Mutating a nanobody against a bacterial thioredoxin family protein

The target, a bacterial thioredoxin family protein: MKEVKLFMFDGCPHCRRAQELIDAILAEHPEYARVPLTVIDERLHPEVADQHDYYYVPTLFVGGEKLMEGAPSREAIEKVFARAVEA

The starting nanobody, numbered sequentially along its chain: QVQLQESGGGLVQAGGSLRLSCAASGTDFSKYGMGWYRQAPGKQREWVAGITSLGRTKYADFVKGRFTISRDNAKNTVFLQMNSLKPEDTAVYYCNRDYDYGPGYGDPWGKGTQVTVSS

Computed backbone of the complex, before any changes:
């Protein structure tokens, strides 16, 4: 199973929605709760953000693979956690 | 109010280079992304390149490594270095603010700067 990284910044509307969707999905799918999730504020940790290739926030990586970038959707985030568990 | 002023356009032969500038006043745009757009006669305005507030860059597929976007936050200015220009690059070029989470901040468009590439 692989780590999920969420890049965001505090006050970002799309990032807030992504975190709300993550919370809802984890509540509905206890099998995803064991996936390591790291939330990185790109403005507080630009050195971490600079090591990843993305443009918009929010962005979700599974391991080193970018799976969602920009406006979040429930479907996209579900695929992120499914991918992380299957690895 | 935010005012955007594009400059640096001109007439150039195919294969040539130009450097566009976009100066902003009325805001500290270090907190925002910036984008370059272009519009040829009879066509819709299309996105060319963007740069986030932290300096990450993105390019439309047709750029293919020919253009480079950069910014100088101290001067509230964004640049577009255009190399290997082609006749299909002929257009009026505009800049505008974007959010780091998506395009479309909604500033009024400036007058733009004309780029003309002769064959």
């Amino acid at each position: 199973m692989k780590e999920v990284k969420l890049f965001m910044f505090d006050g970002c509307p799309h990032c807030r929605r992504a975190q709300e969707l993550i919370d809802a999905i984890l509540a509905e799918h206890p099998e995803y709760a064991r996936v390591p999730l790291t939330v990185i504020d790109e403005r507080l940790h630009p050195e971490v953000a600079d090591q990843h290739d993305y443009y918009y926030v929010p962005t979700l990586f599974v391991g080193g693979e970018k799976l969602m970038e920009g406006a979040p959707s429930r479907e996209a985030i579900e695929k992120v956690f499914a991918r992380a568990v299957e690895a | 109010q935010v005012q955007l002023q594009e400059s640096g356009g001109g007439l150039v032969q195919a294969g040539g280079s130009l450097r566009l500038s976009c100066a902003a006043s009325g805001t500290d745009f270090s907190k925002y992304g910036m984008g370059w757009y272009r519009q040829a006669p009879g066509k819709q305005r299309e996105w060319v390149a963007g740069i986030t507030s932290l300096g990450r860059t993105k390019y439309a597929d047709f750029v293919k490594g020919r253009f480079t976007i950069s910014r100088d936050n101290a001067k509230n200015t964004v640049f577009l270095q255009m190399n290997s220009l082609k006749p299909e690059d002929t257009a009026v070029y505009y800049c505008n603010r974007d959010y780091d989470y998506g395009p479309g901040y909604g500033d009024p468009w400036g007058k733009g700067t004309q780029v003309t590439v002769s064959s």

All structures and binding outcomes here are predictions from modelled interfaces, not measurements.

The K31R variant was predicted to bind about as well as the parent sequence, meaning the best design so far. Lys31 in CDR1 had only grazed target Arg43, and arginine placed a like charge close to it. Binder Arg56 also lost its hydrogen bond to the backbone of target Tyr55. The mutation was not kept.

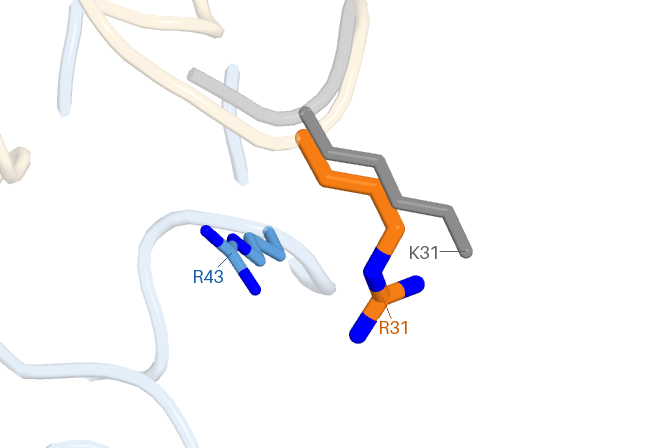
K31R beside target Arg43, with the old side chain in gray, the new one in orange and the target in blue. Throughout, dashed lines are the polar contacts of just the one model drawn; the description keeps to bonds found in a majority of the models.

T52V made predicted binding stronger. Both threonine and valine at this CDR2 position packed against target Tyr55. Valine has nearly the same shape, with a methyl in place of the hydroxyl, which probably suited the aromatic ring better. This variant became the parent sequence.

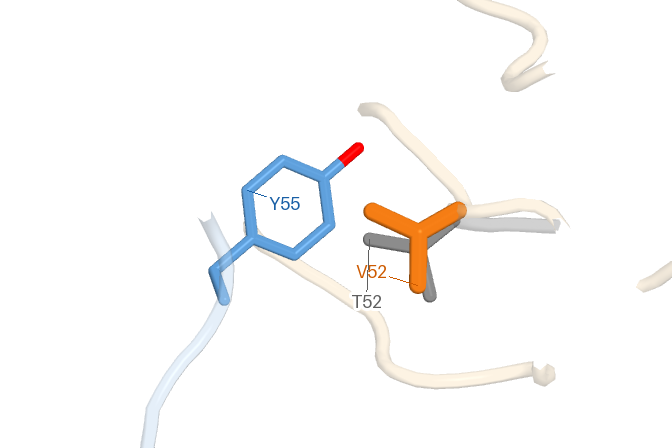
T52V beside target Tyr55.

With R56E and P103L in place, the binder appeared to fall far short of the parent sequence, and no reliable complex was modelled. In CDR2, Arg56 had formed a salt bridge with target Glu42, and had packed against and hydrogen-bonded to target Tyr54 and Tyr55. In CDR3, Pro103 had rested on target Tyr56. Glutamate could repel target Glu42, but either mutation might have caused the loss.

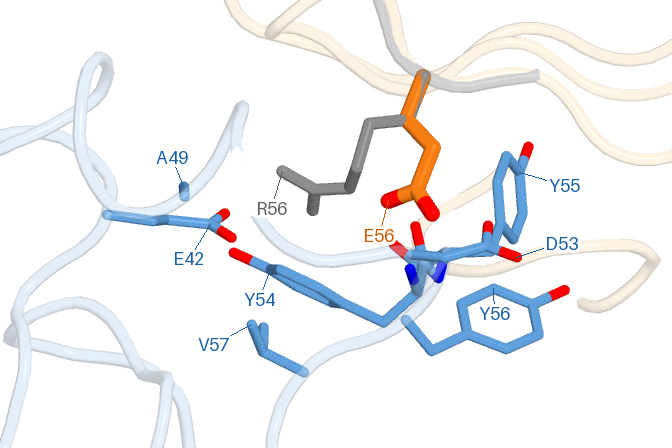
R56E laid onto the parent's pose, with target residues including Glu42, Tyr54 and Tyr55.

Next, V52T and D98E lowered predicted binding. Thr52 still packed on target Tyr55, and Glu98 in CDR3 gained a hydrogen bond to that residue, where aspartate had made no lasting contact. The new bond apparently did not make up for giving back the valine.

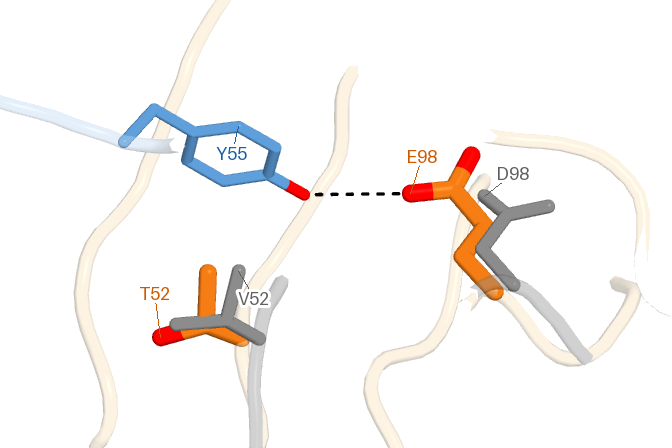
V52T and D98E around target Tyr55.

When V52I and Y101R were applied, binding was expected to weaken sharply, and the binder's placement became uncertain. Val52 had lain against target Tyr55, while Tyr101 in CDR3 had packed on target Phe9, Cys12, Pro13, His14 and Val57. A flexible, charged arginine would plausibly fit that largely nonpolar patch poorly, though isoleucine may have contributed.

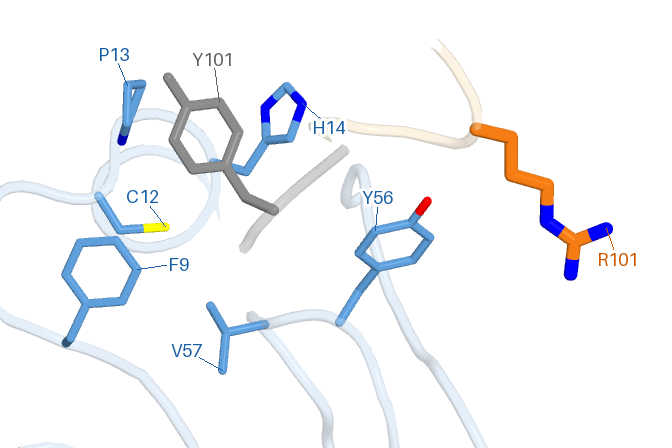
Y101R laid onto the parent's pose, among target Phe9, Cys12, Pro13, His14, Tyr56 and Val57.

The P103I variant was predicted to bind far less avidly than the parent sequence, and yielded no dependable structure. Isoleucine is nonpolar enough to replace proline against target Tyr56, but lacks the ring that restrains the backbone. CDR3 may have needed that restraint.

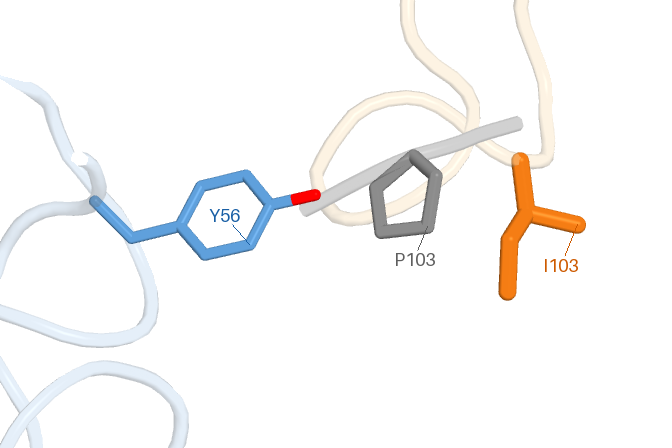
P103I laid onto the parent's pose, beside target Tyr56.

G50L and L54P, both in CDR2, made predicted binding much weaker and left the complex poorly defined. Gly50 had lightly brushed target Tyr55, and Leu54 had packed on target Glu42. Leucine could have crowded the space that glycine left open, or proline could have distorted the loop.

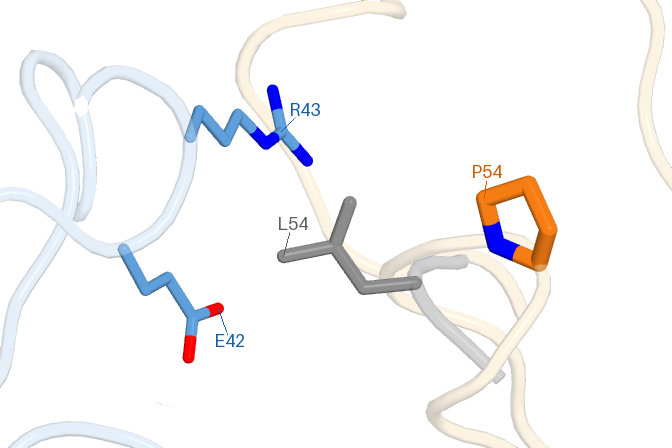
L54P near target Glu42 and Arg43.

With L54K and T57Y in CDR2, the binder appeared to underperform the parent sequence badly, with no settled binding mode. Lysine might have paired with target Glu42, where Leu54 had packed, but target Arg43 lay next door. Tyrosine added bulk where Thr57 had only skimmed target Tyr55. The effects could not be separated.

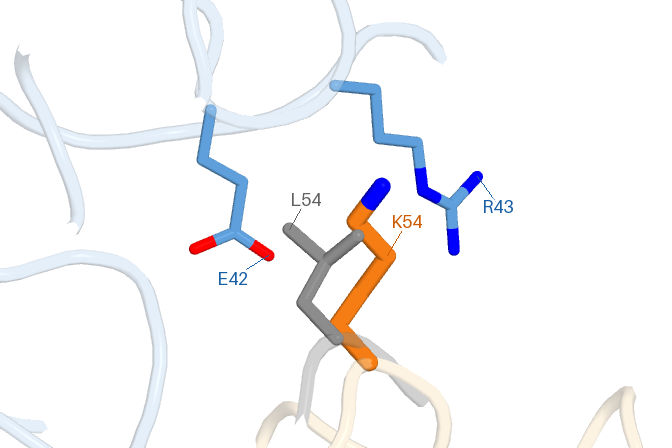
L54K near target Glu42 and Arg43.

Here R56W and D100L lowered predicted binding greatly, and no trustworthy complex emerged. Asp100 in CDR3, despite lying close to the like-charged target Glu42, had formed a salt bridge with target Arg43 and a backbone-to-backbone hydrogen bond with target Val57. With Arg56 also gone, the binder had lost its charged partners for both target Glu42 and Arg43, a likely cause.

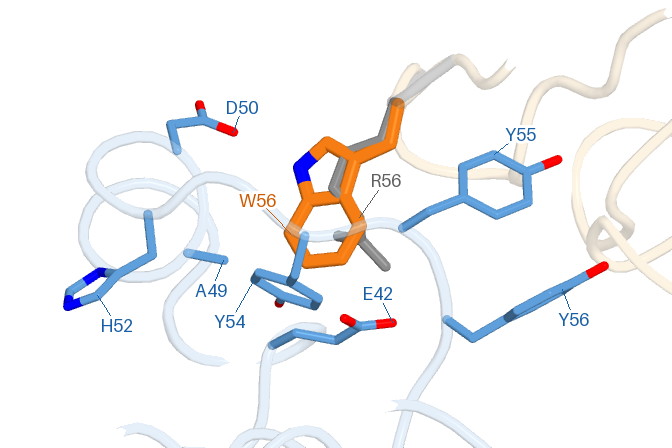
R56W laid onto the parent's pose, with target residues including Glu42, Tyr54, Tyr55 and Tyr56.

When P103L was applied alone, binding was expected to weaken severely, again without a reliable structure. Like isoleucine, leucine did not stand in for the proline on target Tyr56, supporting a role for proline's shape or rigidity. This mutation could by itself account for the earlier result with R56E.

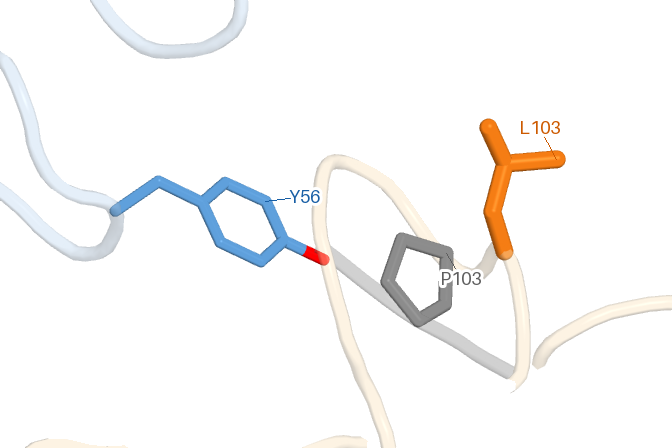
P103L near target Tyr56.

The variant carrying D98E and Y101W was predicted to bind more avidly than the parent sequence. Trp101 covered the same target patch as tyrosine had: Phe9, Cys12, Pro13, His14 and Val57. Glu98 now only grazed target Tyr55, and binder Pro103 lost its packing on target Tyr56. The larger ring may have filled the patch better, although it was not tested alone. Both mutations entered the parent sequence.

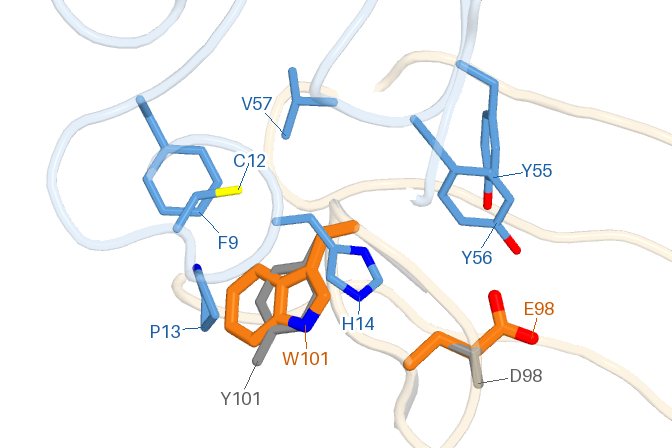
Y101W and D98E with target Phe9, Cys12, Pro13, His14, Tyr55, Tyr56 and Val57.

G102E and D107G, both in CDR3, made predicted binding stronger. Gly102 had been in faint contact with target Tyr56, whereas glutamate hydrogen-bonded to target His14, and binder Pro103 settled back onto target Tyr56. Position 107 made no persistent contact either way. The new bond was a plausible source of the gain, but Gly107 could have acted through loop shape. Both were carried forward.

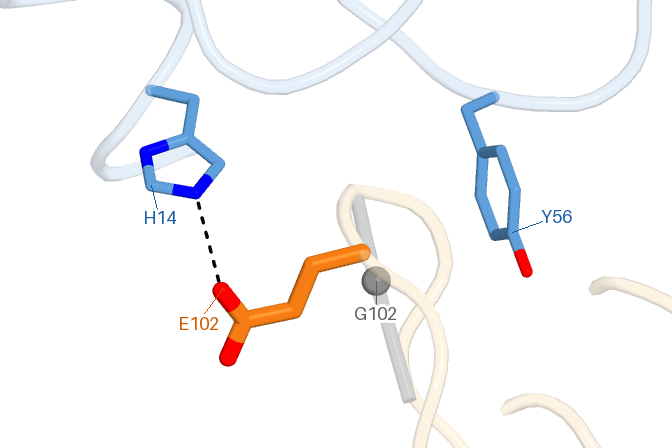
G102E near target His14 and Tyr56.

With G50W in place, the binder appeared to lag far behind the parent sequence. Tryptophan packed on target Tyr55 and Tyr56, where glycine had hardly touched Tyr55. The added contacts did not explain the loss, but so large a side chain may have strained a close fit.

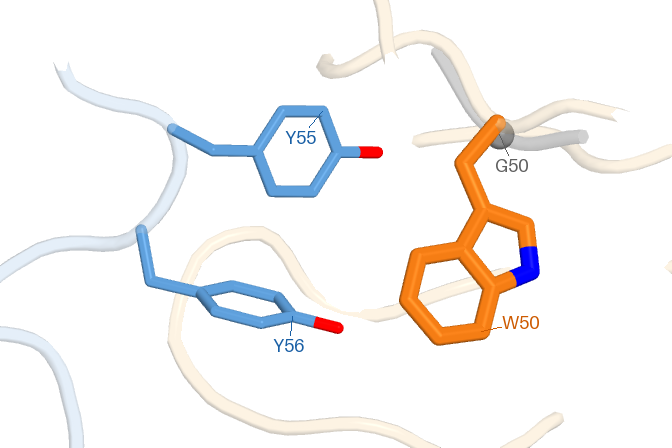
G50W against target Tyr55 and Tyr56.

Next, V52Y and R56G lowered predicted binding steeply, and the binder could not be placed with confidence. Glycine removed the side chain that had paired with target Glu42 and gripped target Tyr54 and Tyr55. Tyrosine may also have been too large for valine's place beside target Tyr55.

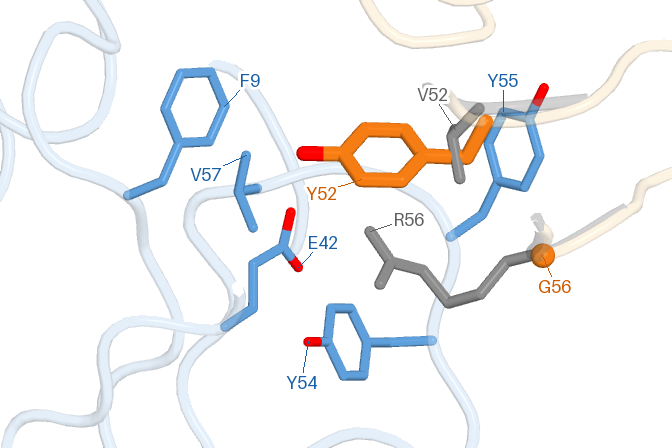
R56G and V52Y laid onto the parent's pose, with target residues including Glu42, Tyr54 and Tyr55.

When E102D was applied, binding was expected to weaken. Aspartate packed against target His14 without glutamate's hydrogen bond, although the backbone of binder Trp101 gained one to that histidine. Since the charge was unchanged, glutamate's extra reach probably mattered.

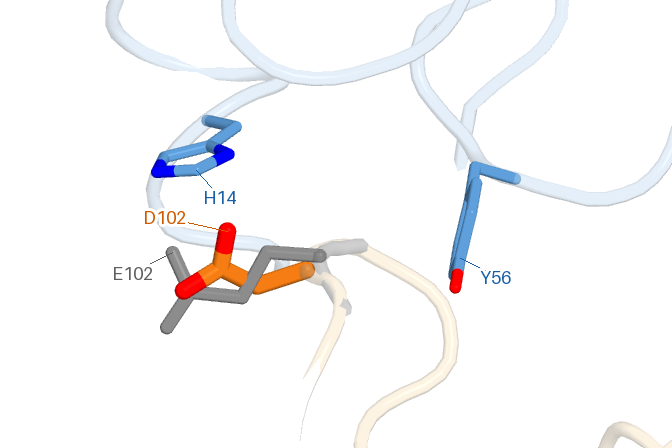
E102D near target His14 and Tyr56.

The variant with L54F and D100E was predicted to bind far less avidly than the parent sequence. Leu54 had by now packed on both target Glu42 and Arg43, but phenylalanine met only Arg43. Glu100 kept aspartate's interactions, while binder Trp101 lost its packing on target Val57. Either larger residue could have nudged the loops out of place.

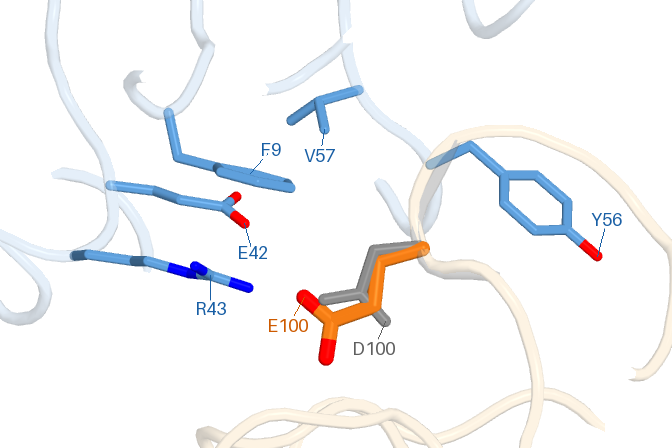
D100E with target Phe9, Glu42, Arg43, Tyr56 and Val57.

S53K and R56Y made predicted binding much weaker, with no convincing model of the complex. Ser53 in CDR2 had just brushed target Arg43, so lysine risked repulsion there. Tyrosine could not reproduce the salt bridge from Arg56 to target Glu42. Either could explain the result.

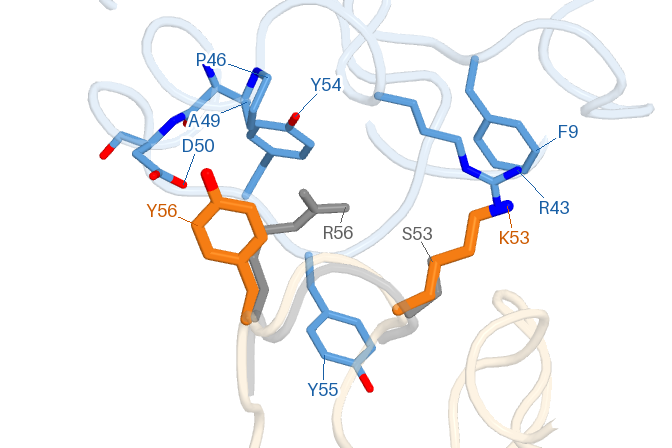
R56Y and S53K laid onto the parent's pose, with target residues including Arg43, Tyr54 and Tyr55.

With V52I and K58L in CDR2, the binder appeared to fall well short of the parent sequence, a large loss. Both positions packed on target Tyr55 before and after, so the contacts offered no explanation. Making these side chains more hydrophobic was evidently not enough.

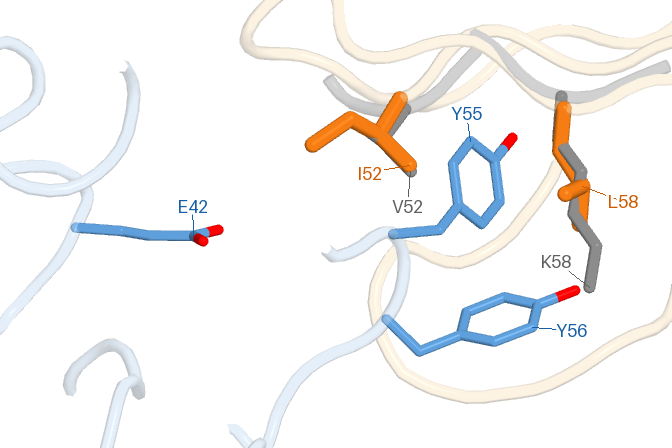
K58L and V52I with target Glu42, Tyr55 and Tyr56.

Here G50E and Y99M lowered predicted binding drastically and left no credible binding mode. Gly50 had lightly touched target Tyr55, and Tyr99 in CDR3 had lightly touched target Tyr56. Crowding at position 50 would fit the leucine and tryptophan results, though methionine may have shared the blame.

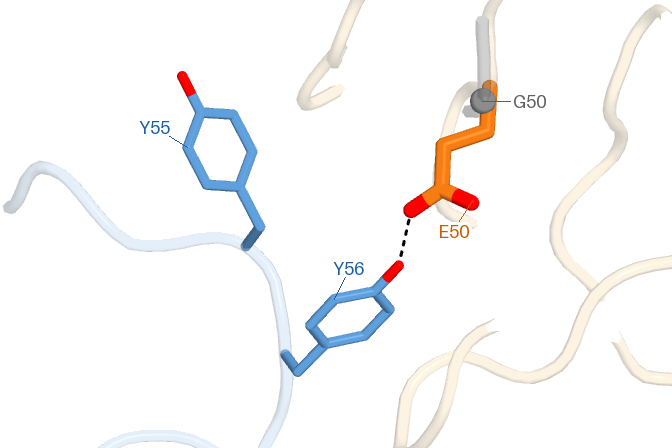
G50E near target Tyr55 and Tyr56.

The best design overall carried T52V, D98E, Y101W, G102E and D107G. It was predicted to bind far better than the starting nanobody, with a confidently modelled interface.

Its sequence: QVQLQESGGGLVQAGGSLRLSCAASGTDFSKYGMGWYRQAPGKQREWVAGIVSLGRTKYADFVKGRFTISRDNAKNTVFLQMNSLKPEDTAVYYCNREYDWEPGYGGPWGKGTQVTVSS

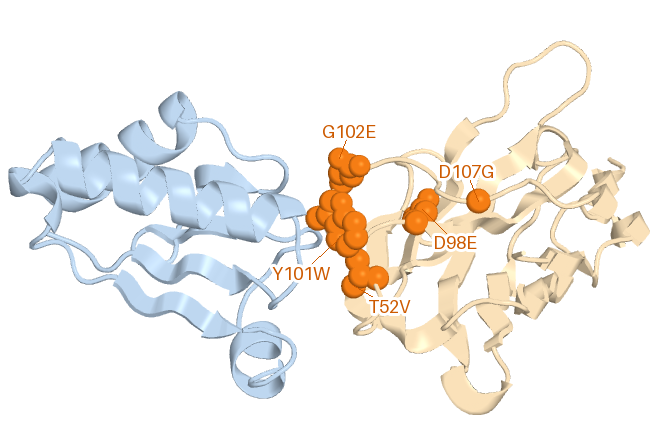
The final complex, with the target in pale blue, the binder in pale orange and the side chains that differ from the start as orange spheres.

The predictions favored a binder that used CDR2 to enclose target Tyr55, with a compact nonpolar valine at 52, lysine at 58 and a backbone hydrogen bond from Ile51. The target's Glu42 and Arg43 were met by opposite charges from binder Arg56 and Asp100, with Leu54 packed across both. Arg56 also held target Tyr54 and Tyr55, and Asp100 bonded to the backbone of target Val57, though neither was ever mutated alone. In CDR3, the predictions favored a large aromatic at 101 over target Phe9, Cys12, Pro13, His14 and Val57, a glutamate at 102 long enough to hydrogen-bond to target His14, and proline at 103 against target Tyr56.

The clearest things to avoid, from single mutations, were bulk at binder position 50, leucine or isoleucine at 103, and a shorter acid at 102. Paired mutations also argued against enlarging Val52, replacing Leu54, Arg56 or Asp100, and putting arginine at 101. Throughout, close fit appeared to matter more than simply adding contacts.